Changing a minibinder's side chains against a Streptomyces WD40 protein

A protein surface built from strands and loops poses a mixed chemical problem. Its hydrophobic side chains favor burial, while its charged and polar groups need new partners if a binder displaces their water. Here that surface belongs to a WD40 repeat domain-containing protein from Streptomyces, and the starting design is an 82-residue minibinder.

Target sequence: MGTLTGLTDQVNALACGTDGQNAVVLAATAHGGVQVWDLRARKQLLRLGNGWVSDVEFGLLDGVPVAVGACHFALCVWELSRGSLLHEIRMPVDPRAVALAPGGELVVGAGYEVVVLER

Starting binder: MARYVRVIVTLPTKDFEEAAAVGNEIFDDALEGVSPEELRERYDIDEAEVVEEPPEFGGLFLDVEKLDDDTHRITVYVKVED

Predicted structure:
């Protein structure tokens, strides 16, 4: 049993996955974007974006490990090996929930709607 | 019946934040009611096409995408009222 020490922010959501080398934990935080932690080593690897993230999801986009974050009036897609932004999708409503379908579709909860974004 | 104009801008920039800043300006202008024709003039648009499929989220949707290390693409769907 152990703790991810040094995570000093409110955690809104969690996901697990891989960056291609490590098993990782993705933590959506209130002030620090998505924090990426090595699950085994229990050390922070990356910080993706900044500010409020309501939800986070791990998935593969064309075989590339990604994190998808529900951010302020946007969805962000980051590749996990370097933490680079691949997409920033702006919208006039604040997303609260996000999922990534096996086929690569982004599924978003915003307001009273569930919306599917296709590539 | 509502129609949409799809506006595409390709920016020769290495910096996602620069592309996102341009995207945010276009998004804000569209929210304030700037017409697709005026958007094309303001931002020197690569292409604009009338589409009849509604994009999601009430008719305004913008994607800033990294194409490669030197290029980013902004896609905006703007609702046009009859």
């Amino acid at each position: 049993m152990g703790t991810l020490t040094g995570l000093t922010d409110q955690v809104n959501a969690l996901a697990c996955g891989t960056d291609g080398q490590n098993a990782v934990v993705l933590a959506a935080t209130a002030h620090g974007g998505v924090q990426v932690w090595d699950l085994r080593a229990r050390k922070q690897l990356l910080r993706l974006g900044n500010g409020w993230v309501s939800d986070v999801e791990f998935g593969l986009l064309d075989g590339v490990p990604v994190a998808v974050g529900a951010c302020h009036f946007a969805l962000c897609v980051w590749e996990l090996s370097r933490g680079s932004l691949l997409h920033e999708i702006r919208m006039p409503v604040d997303p609260r929930a996000v999922a990534l379908a096996p086929g690569g579709e982004l599924v978003v909860g915003a307001g009273y709607e569930v919306v599917v974004l296709e590539r | 019946m509502a129609r949409y104009v799809r506006v595409i801008v390709t920016l020769p920039t290495k910096d996602f934040e620069e592309a996102a800043a341009v995207g945010n300006e276009i998004f804000d202008d569209a929210l304030e009611g700037v017409s697709p024709e005026e958007l094309r003039e303001r931002y020197d648009i690569d292409e604009a096409e009338v589409v009849e499929e509604p994009p999601e989220f009430g008719g305004l949707f913008l994607d800033v995408e990294k194409l490669d290390d030197d290029t980013h693409r902004i896609t905006v769907y703007v609702k046009v009222e009859d």

All structures and binding outcomes here are computed, and none has been measured. Each candidate changes the running best, initially the starting design, and is compared with it.

Candidate 1. Phe27Met, Glu56Gln and Asp63His in the binder are expected to lower affinity for the target. The changes lie in helix 1, helix 3 and strand 3, respectively, and replace an aromatic ring and two negative charges. Neither this candidate nor the starting design has a reliable placement on the target, so contacts cannot explain the decline. The starting design stays.

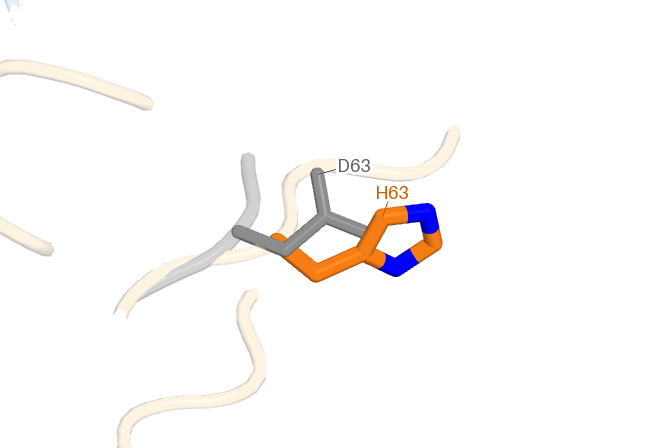
Asp63His, with the old binder laid onto the new pose and no target residue near enough to draw; close-ups show old side chains in gray, new ones in orange and target residues in blue. In every panel, a dashed line is a polar contact in that particular model; only those that persist from model to model count as bonds in the text.

Candidate 2. Against the target, the Leu62Lys, Asp63Val and Glu65Asp form is predicted to perform worse than the running best. All three changes fall in binder strand 3, where a hydrophobic side chain becomes charged, an acid becomes hydrophobic and another acid shortens. The binding geometry remains uncertain, and the changes are dropped.

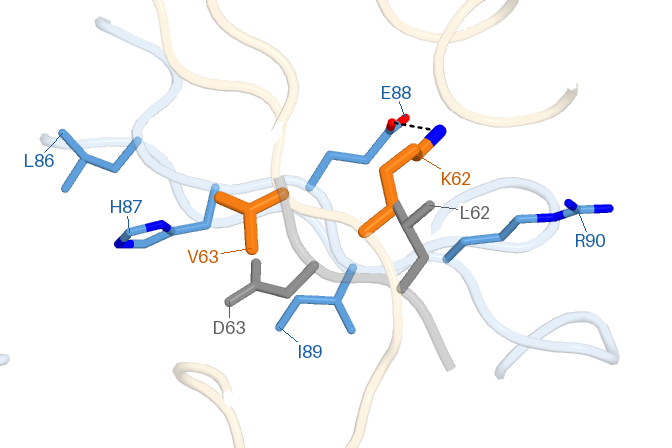
Leu62Lys and Asp63Val, shown with target residues Leu86 through Arg90.

Candidate 3. Should the binder carry Val50Ile, Phe57Arg, Asp63His and Val64Ile, its predicted affinity will fall. The isoleucines add a little bulk to strands 2 and 3, arginine replaces a ring in helix 3, and histidine again replaces the strand 3 acid. With no dependable model of the interface, the cause is unclear. The starting design remains the running best.

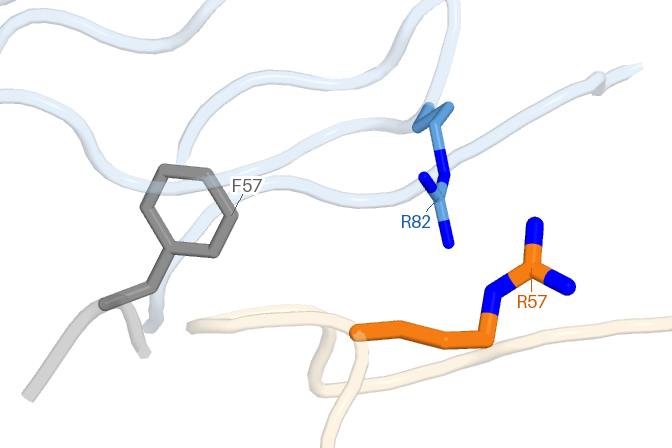
Phe57Arg with target Arg82, the old binder laid onto the new pose.

Candidate 4. The Leu31Pro and Leu62Gly variant's engagement with the target likely fades in the prediction. Proline tends to interrupt a helix, here binder helix 1, and glycine can loosen a strand, here strand 3. Either might unsettle the fold, but no trustworthy contacts are available to support that inference. Neither change is kept.

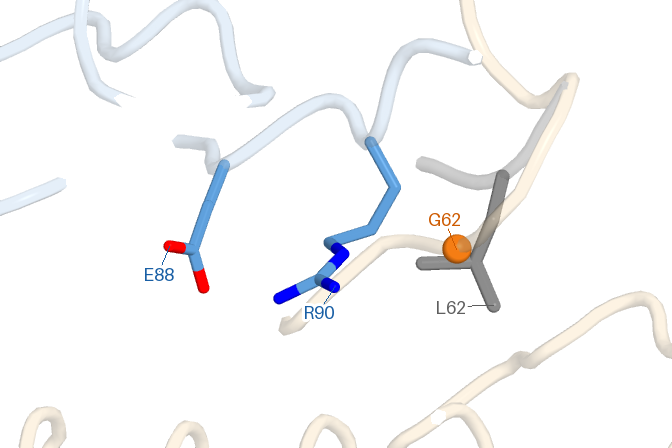
Leu62Gly, shown with target Glu88 and Arg90.

Candidate 5. Relative to the running best, Ala20Ser, Asp63His and Glu65Gln make the predicted interaction stronger. A well-defined interface now appears. Binder Ser20, in helix 1, hydrogen-bonds to target Glu88. In strand 3, His63 hydrogen-bonds to target His87 and rests against it and Ile89, while Gln65 also lies against His87. Removing two acids may ease the approach to a strand bearing Glu88. His63 was also present in candidates 1 and 3, so it does not guarantee a gain. All three changes carry forward.

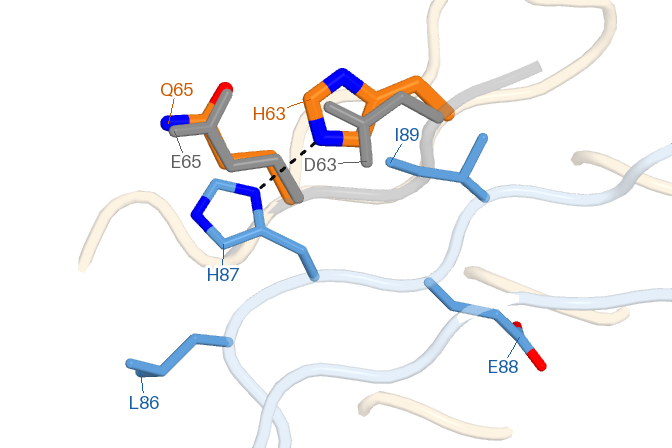
Asp63His and Glu65Gln, shown with target Leu86, His87, Glu88 and Ile89.

Candidate 6. Glu32Arg, Phe57Asp and His63Gly in the binder are expected to lower affinity sharply. The complex loses its defined arrangement. Binder Glu32, in helix 1, had no lasting target contact, but Phe57 lay against target Leu117, and His63 met target His87 and Ile89. Glycine cannot supply histidine's side-chain hydrogen bond or surface, which may account for part of the loss. Candidate 5 stays.

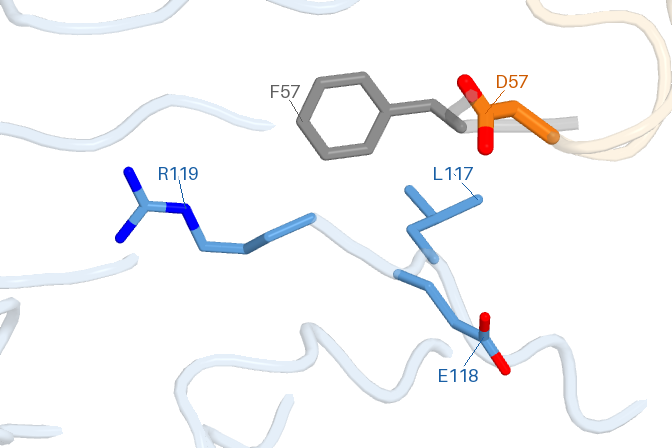
Phe57Asp with target Leu117, Glu118 and Arg119, the variant laid onto the earlier design's pose.

Candidate 7. The Gly59Leu and Val64Ile form is predicted to perform better than the running best. Binder Gly59, in helix 3, made no persistent contact, whereas leucine reaches target Val115, plausibly burying more hydrophobic surface. Ile64 keeps valine's backbone hydrogen bond to target Glu88, the kind that pairs neighboring strands. Contacts with target Arg90 also shift: binder Phe27 leaves it, Ser20 hydrogen-bonds to it, and Phe61 gains both side-chain contact and a backbone hydrogen bond. Both changes carry forward, with credit shared.

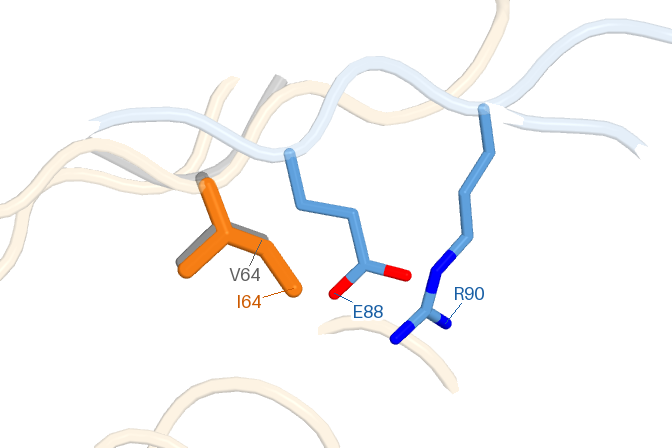
Val64Ile, shown with target Glu88 and Arg90.

Candidate 8. Should the binder carry Phe16Ala and Lys66His, its predicted affinity will fall steeply. No reliable placement survives. Binder Phe16, in helix 1, covered target Leu85 and Glu88, which alanine is probably too short to do. Lys66, in strand 3, lay along target Leu86 and shared a backbone hydrogen bond with it. Its charge sat near the like charge of target Arg82, but any relief from histidine does not rescue this pair. Candidate 7 stays.

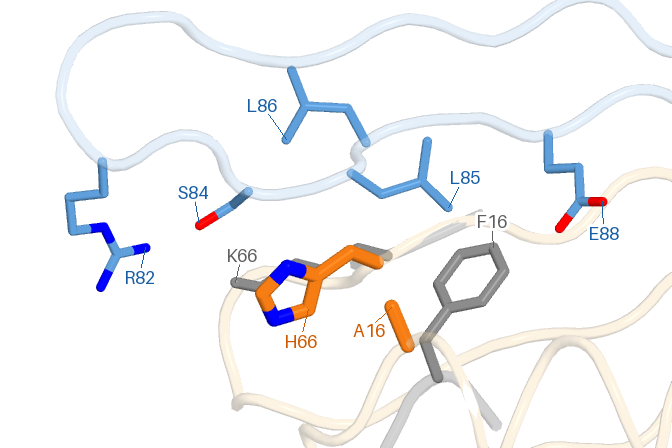
Lys66His and Phe16Ala, shown with target Arg82, Ser84, Leu85, Leu86 and Glu88.

Candidate 9. The Leu60Asn, His63Pro and Gln65Glu variant's modelled engagement fades markedly. Its position on the target becomes uncertain. Binder Leu60, in the loop before strand 3, touched target Ile89, a poor partner for polar asparagine. Proline removes His63's hydrogen bond to target His87 and may distort the pairing strand, while glutamate restores a charge where Gln65 met His87. Any of these could contribute, and none is kept.

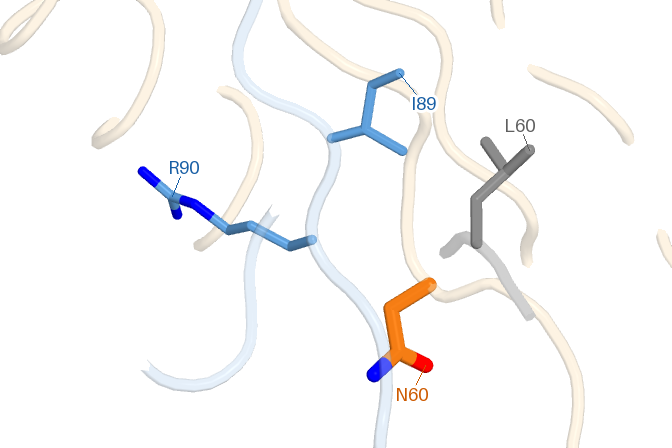
Leu60Asn with target Ile89 and Arg90, the variant laid onto the earlier design's pose.

Candidate 10. Relative to the running best, Phe57Trp, Leu62Arg and Lys66Tyr make the predicted interaction much weaker. The interface can no longer be modelled with confidence. Binder Phe57 lay across target Val115, Val116 and Leu117, where tryptophan may be too bulky. Leu62 rested on target Arg90 and bonded to its backbone, so arginine there risks repulsion. Tyrosine puts a rigid ring where Lys66 followed target Leu86. Candidate 7 stays.

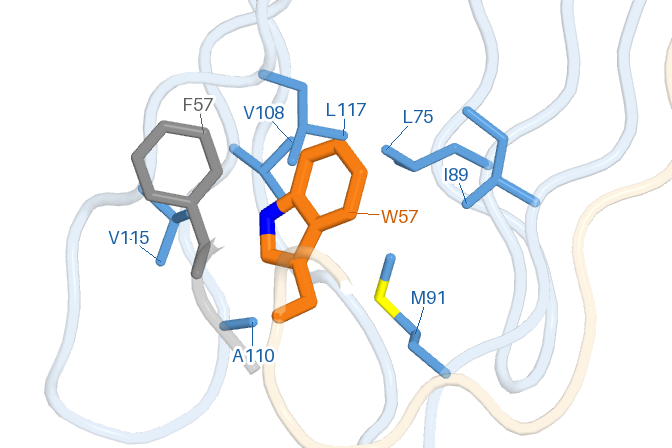
Phe57Trp with target residues including Ile89, Met91, Val115 and Leu117, the variant laid onto the earlier design's pose.

Candidate 11. Glu56Trp, His63Leu and Lys66Arg in the binder are expected to lower affinity greatly. Again no dependable arrangement emerges. Binder Glu56 only grazed target Glu118, so its contacts say little. Leucine might still cover target Ile89 but cannot reproduce His63's hydrogen bond to target His87, and Arg66 keeps a positive charge at a position near target Arg82. The changes are discarded.

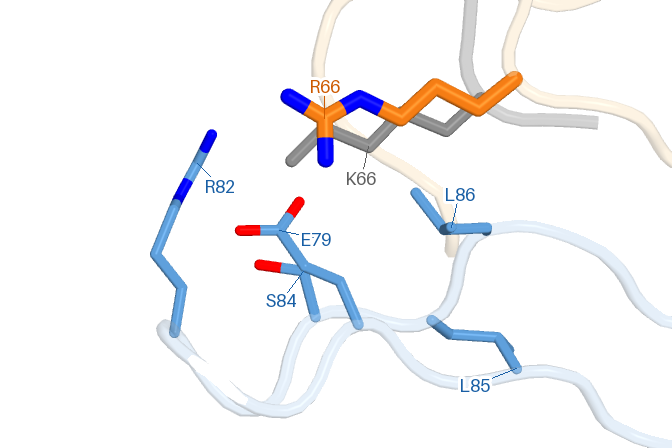
Lys66Arg, shown with target Glu79, Arg82, Ser84, Leu85 and Leu86.

Candidate 12. The Phe16Arg, Ile45Val, Phe57Arg and Leu60Val form is predicted to perform better than the running best. Binder Arg16 keeps the contact with target Leu85 and forms a salt bridge with Glu88, although it approaches the like charge of Arg90. Arginine's long stem and charged tip plausibly suit this mixed patch. Val60 retains target Ile89 and adds Leu117, and binder Ile64 now leans on target Glu88. Loop position 45 has no lasting target contact in either form.

The gain comes despite Arg57 giving up phenylalanine's hydrophobic contacts and binder Asn24 losing a hydrogen bond to target Arg90. A ring at 57 is therefore dispensable in this combination. All four changes carry forward.

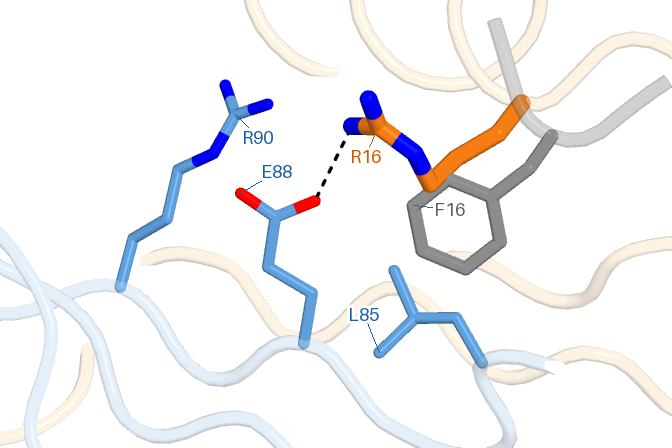
Phe16Arg, shown with target Leu85, Glu88 and Arg90.

Candidate 13. Should the binder carry Glu56Pro and Asp68Ser, its predicted affinity will drop substantially. Binder position 56 trades contact with target Val115 for Leu117, position 68 in strand 3 stays free of steady contacts, and Asn24 regains its hydrogen bond to target Arg90. These modest shifts do not explain so large a loss, though proline may strain helix 3. Candidate 12 stays.

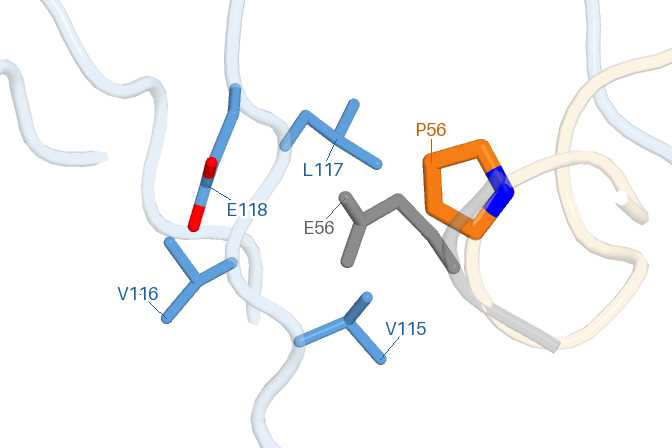
Glu56Pro, shown with target Val115, Val116, Leu117 and Glu118.

Candidate 14. The Ser20Glu, Asn24Lys and Phe61Val variant's predicted engagement fades severely. The binder no longer settles reliably on the target. Its Ser20 had hydrogen-bonded to target Arg90, Asn24 had brushed that residue, and Phe61 had spanned target Arg90, Met91 and Pro92. Glutamate may be repelled by target Glu88, lysine may be repelled by Arg90, and valine probably lacks phenylalanine's reach. None is kept.

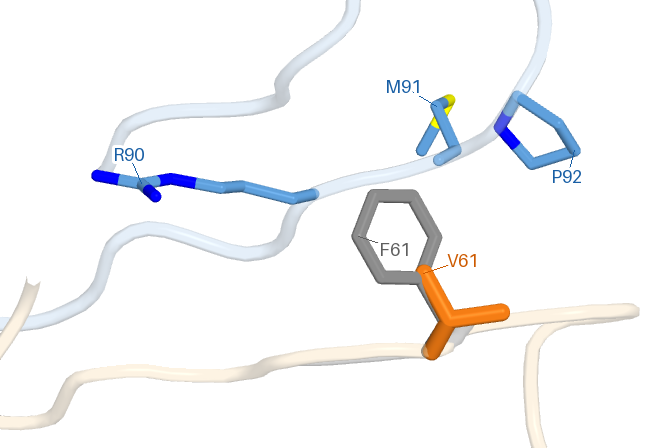
Phe61Val with target Arg90, Met91 and Pro92, the variant laid onto the earlier design's pose.

Candidate 15. Relative to the running best, Pro55Ser, Phe61Met and Glu81Pro make the predicted interaction much stronger. Binder Met61 keeps the backbone hydrogen bond to target Arg90 and the contacts with Met91 and Pro92, but no longer presses against Arg90. Binder Asn24 recovers its hydrogen bond to that arginine, perhaps because flexible methionine leaves more room. Positions 55, in helix 3, and 81, in a loop, make no steady target contact but could influence the fold, so methionine cannot take sole credit. All three carry forward.

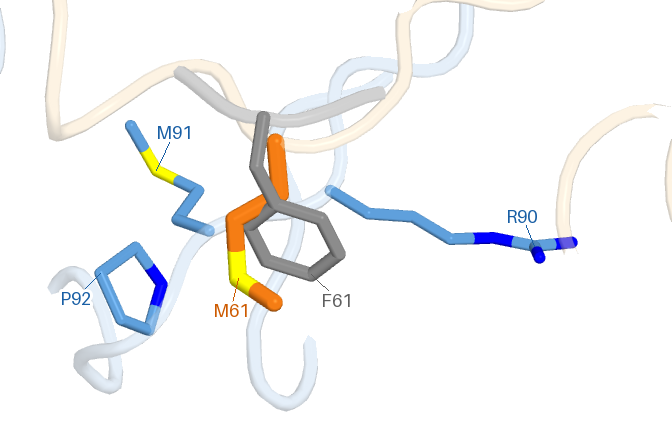
Phe61Met, shown with target Arg90, Met91 and Pro92.

Candidate 16. Arg16Glu and Leu62Lys in the binder are expected to lower affinity. Binder Glu16 still touches target Leu85, but the salt bridge to target Glu88 is gone. Lys62 preserves leucine's backbone hydrogen bond and contact with target Arg90, while binder Ser20 and Asn24 both lose their hydrogen bonds to it. The charges appear mismatched even though the strands still pair. Candidate 15 stays.

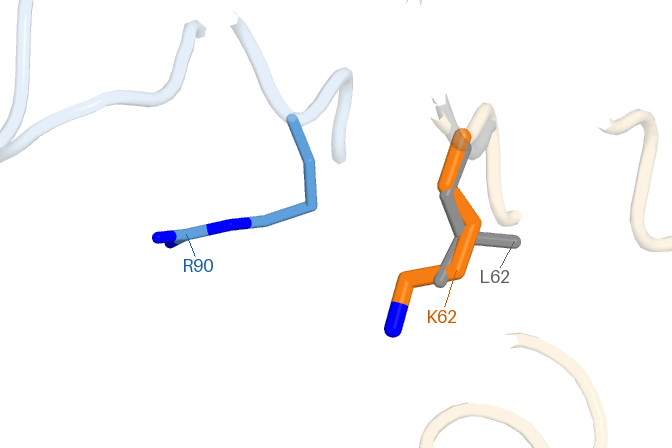
Leu62Lys, shown with target Arg90.

Candidate 17. The Glu56Met, Met61Asp, Leu62Lys and Gln65Arg form is predicted to perform far worse than the running best. Its binding geometry is unresolved. Binder Glu56 had touched target Val115, and the other three positions had lined the target strand from His87 to the loop at Pro92. Aspartate is a poor match for target Met91 and Pro92, and lysine again brings positive charge toward target Arg90, though the effects cannot be separated. All four changes are dropped.

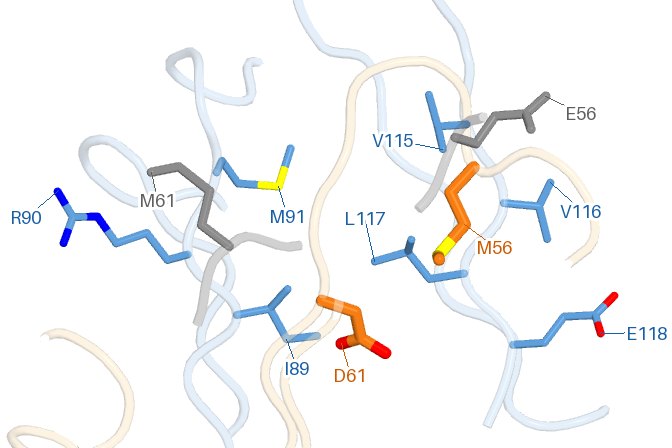
Glu56Met and Met61Asp, shown with target residues including Arg90, Met91, Val115 and Leu117.

Candidate 18. Should the binder carry Ser20Arg, Glu56Gln and Val60Ala, its predicted affinity will fall. Binder Arg20 exchanges the hydrogen bond to target Arg90 for a salt bridge with Glu88, and Gln56 still meets target Val115. Ala60 only skims target Ile89, Arg90 and Leu117, having lost valine's closer fit. Binder Leu59 gains target Pro92, Lys66 hydrogen-bonds to target Ser84, and Arg16 escapes the like charge of Arg90. These gains apparently fail to offset the thinner packing, the loss of binder Asn24's bond to Arg90 and the broken salt bridge between binder Asp69 and target Arg82. Candidate 15 stays.

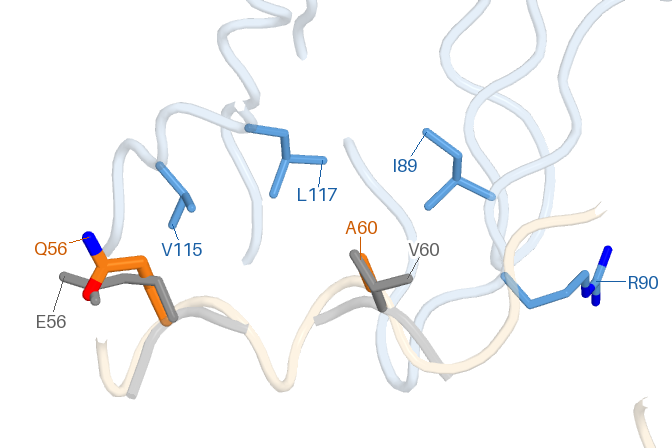
Val60Ala and Glu56Gln, shown with target Ile89, Arg90, Val115 and Leu117.

Candidate 19. The Met61Ser, Ile64Met and Gln65Lys variant's modelled engagement fades dramatically. No convincing placement remains. Serine is small and polar where binder Met61 covered target Met91 and Pro92. Methionine favors strands less than Ile64, whose backbone bonded to target Glu88, and lysine adds charge where Gln65 lay against target His87. Each is a plausible contributor, and none is kept.

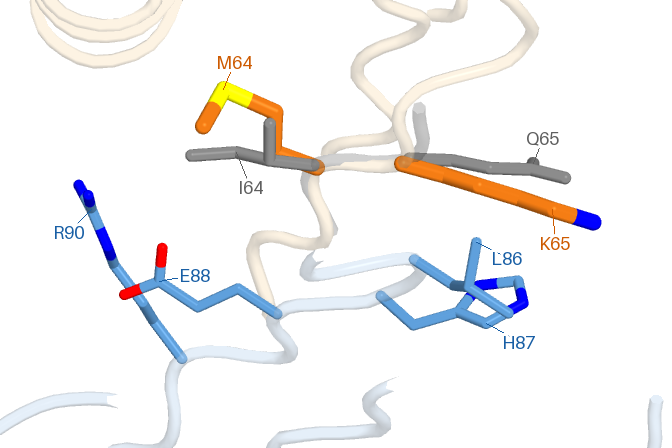
Ile64Met and Gln65Lys with target Leu86, His87, Glu88 and Arg90, the variant laid onto the earlier design's pose.

The best design overall is candidate 15, which accumulates the changes of candidates 5, 7, 12 and 15. It has a confidently modelled interface and is predicted to bind far better than the starting design.

Final binder: MARYVRVIVTLPTKDREEASAVGNEIFDDALEGVSPEELRERYDVDEAEVVEEPSERGLVMLHIQKLDDDTHRITVYVKVPD

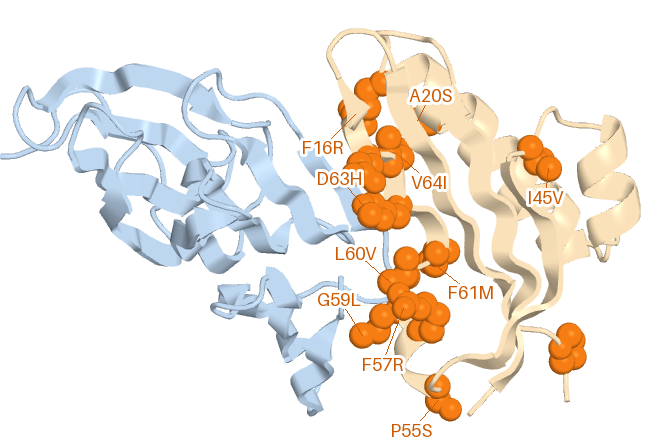
The final complex, with the target in pale blue, the binder in pale orange and side chains that differ from the start as orange spheres.

For this target, the predictions favor strand pairing, with the backbones of binder residues 61, 62, 64 and 66 hydrogen-bonded to target Arg90, Glu88 and Leu86. Along that strand they favor a long, flexible hydrophobic side chain at 61 for target Met91 and Pro92, leucine at 62 against Arg90, and histidine at 63 with neutral glutamine at 65 for His87. Ile64 and Lys66 complete the strand, and binder Asp69 pairs with target Arg82.

Beside the strand, the predictions favor aliphatic Leu59 and Val60 over the target's hydrophobic patch of Ile89, Met91, Val115 and Leu117, with Glu56 retained next to Val115. In helix 1 they favor Arg16 for target Leu85 and Glu88, and small, neutral hydrogen-bonding residues at 20 and 24 for Arg90.

The predictions discourage positive charge at 62, either charge at 65, short side chains at 61, alanine or asparagine at 60, loss of His63, and proline at 56. Because every candidate combines changes, these preferences are inferences from combinations, and no single change has been tested alone.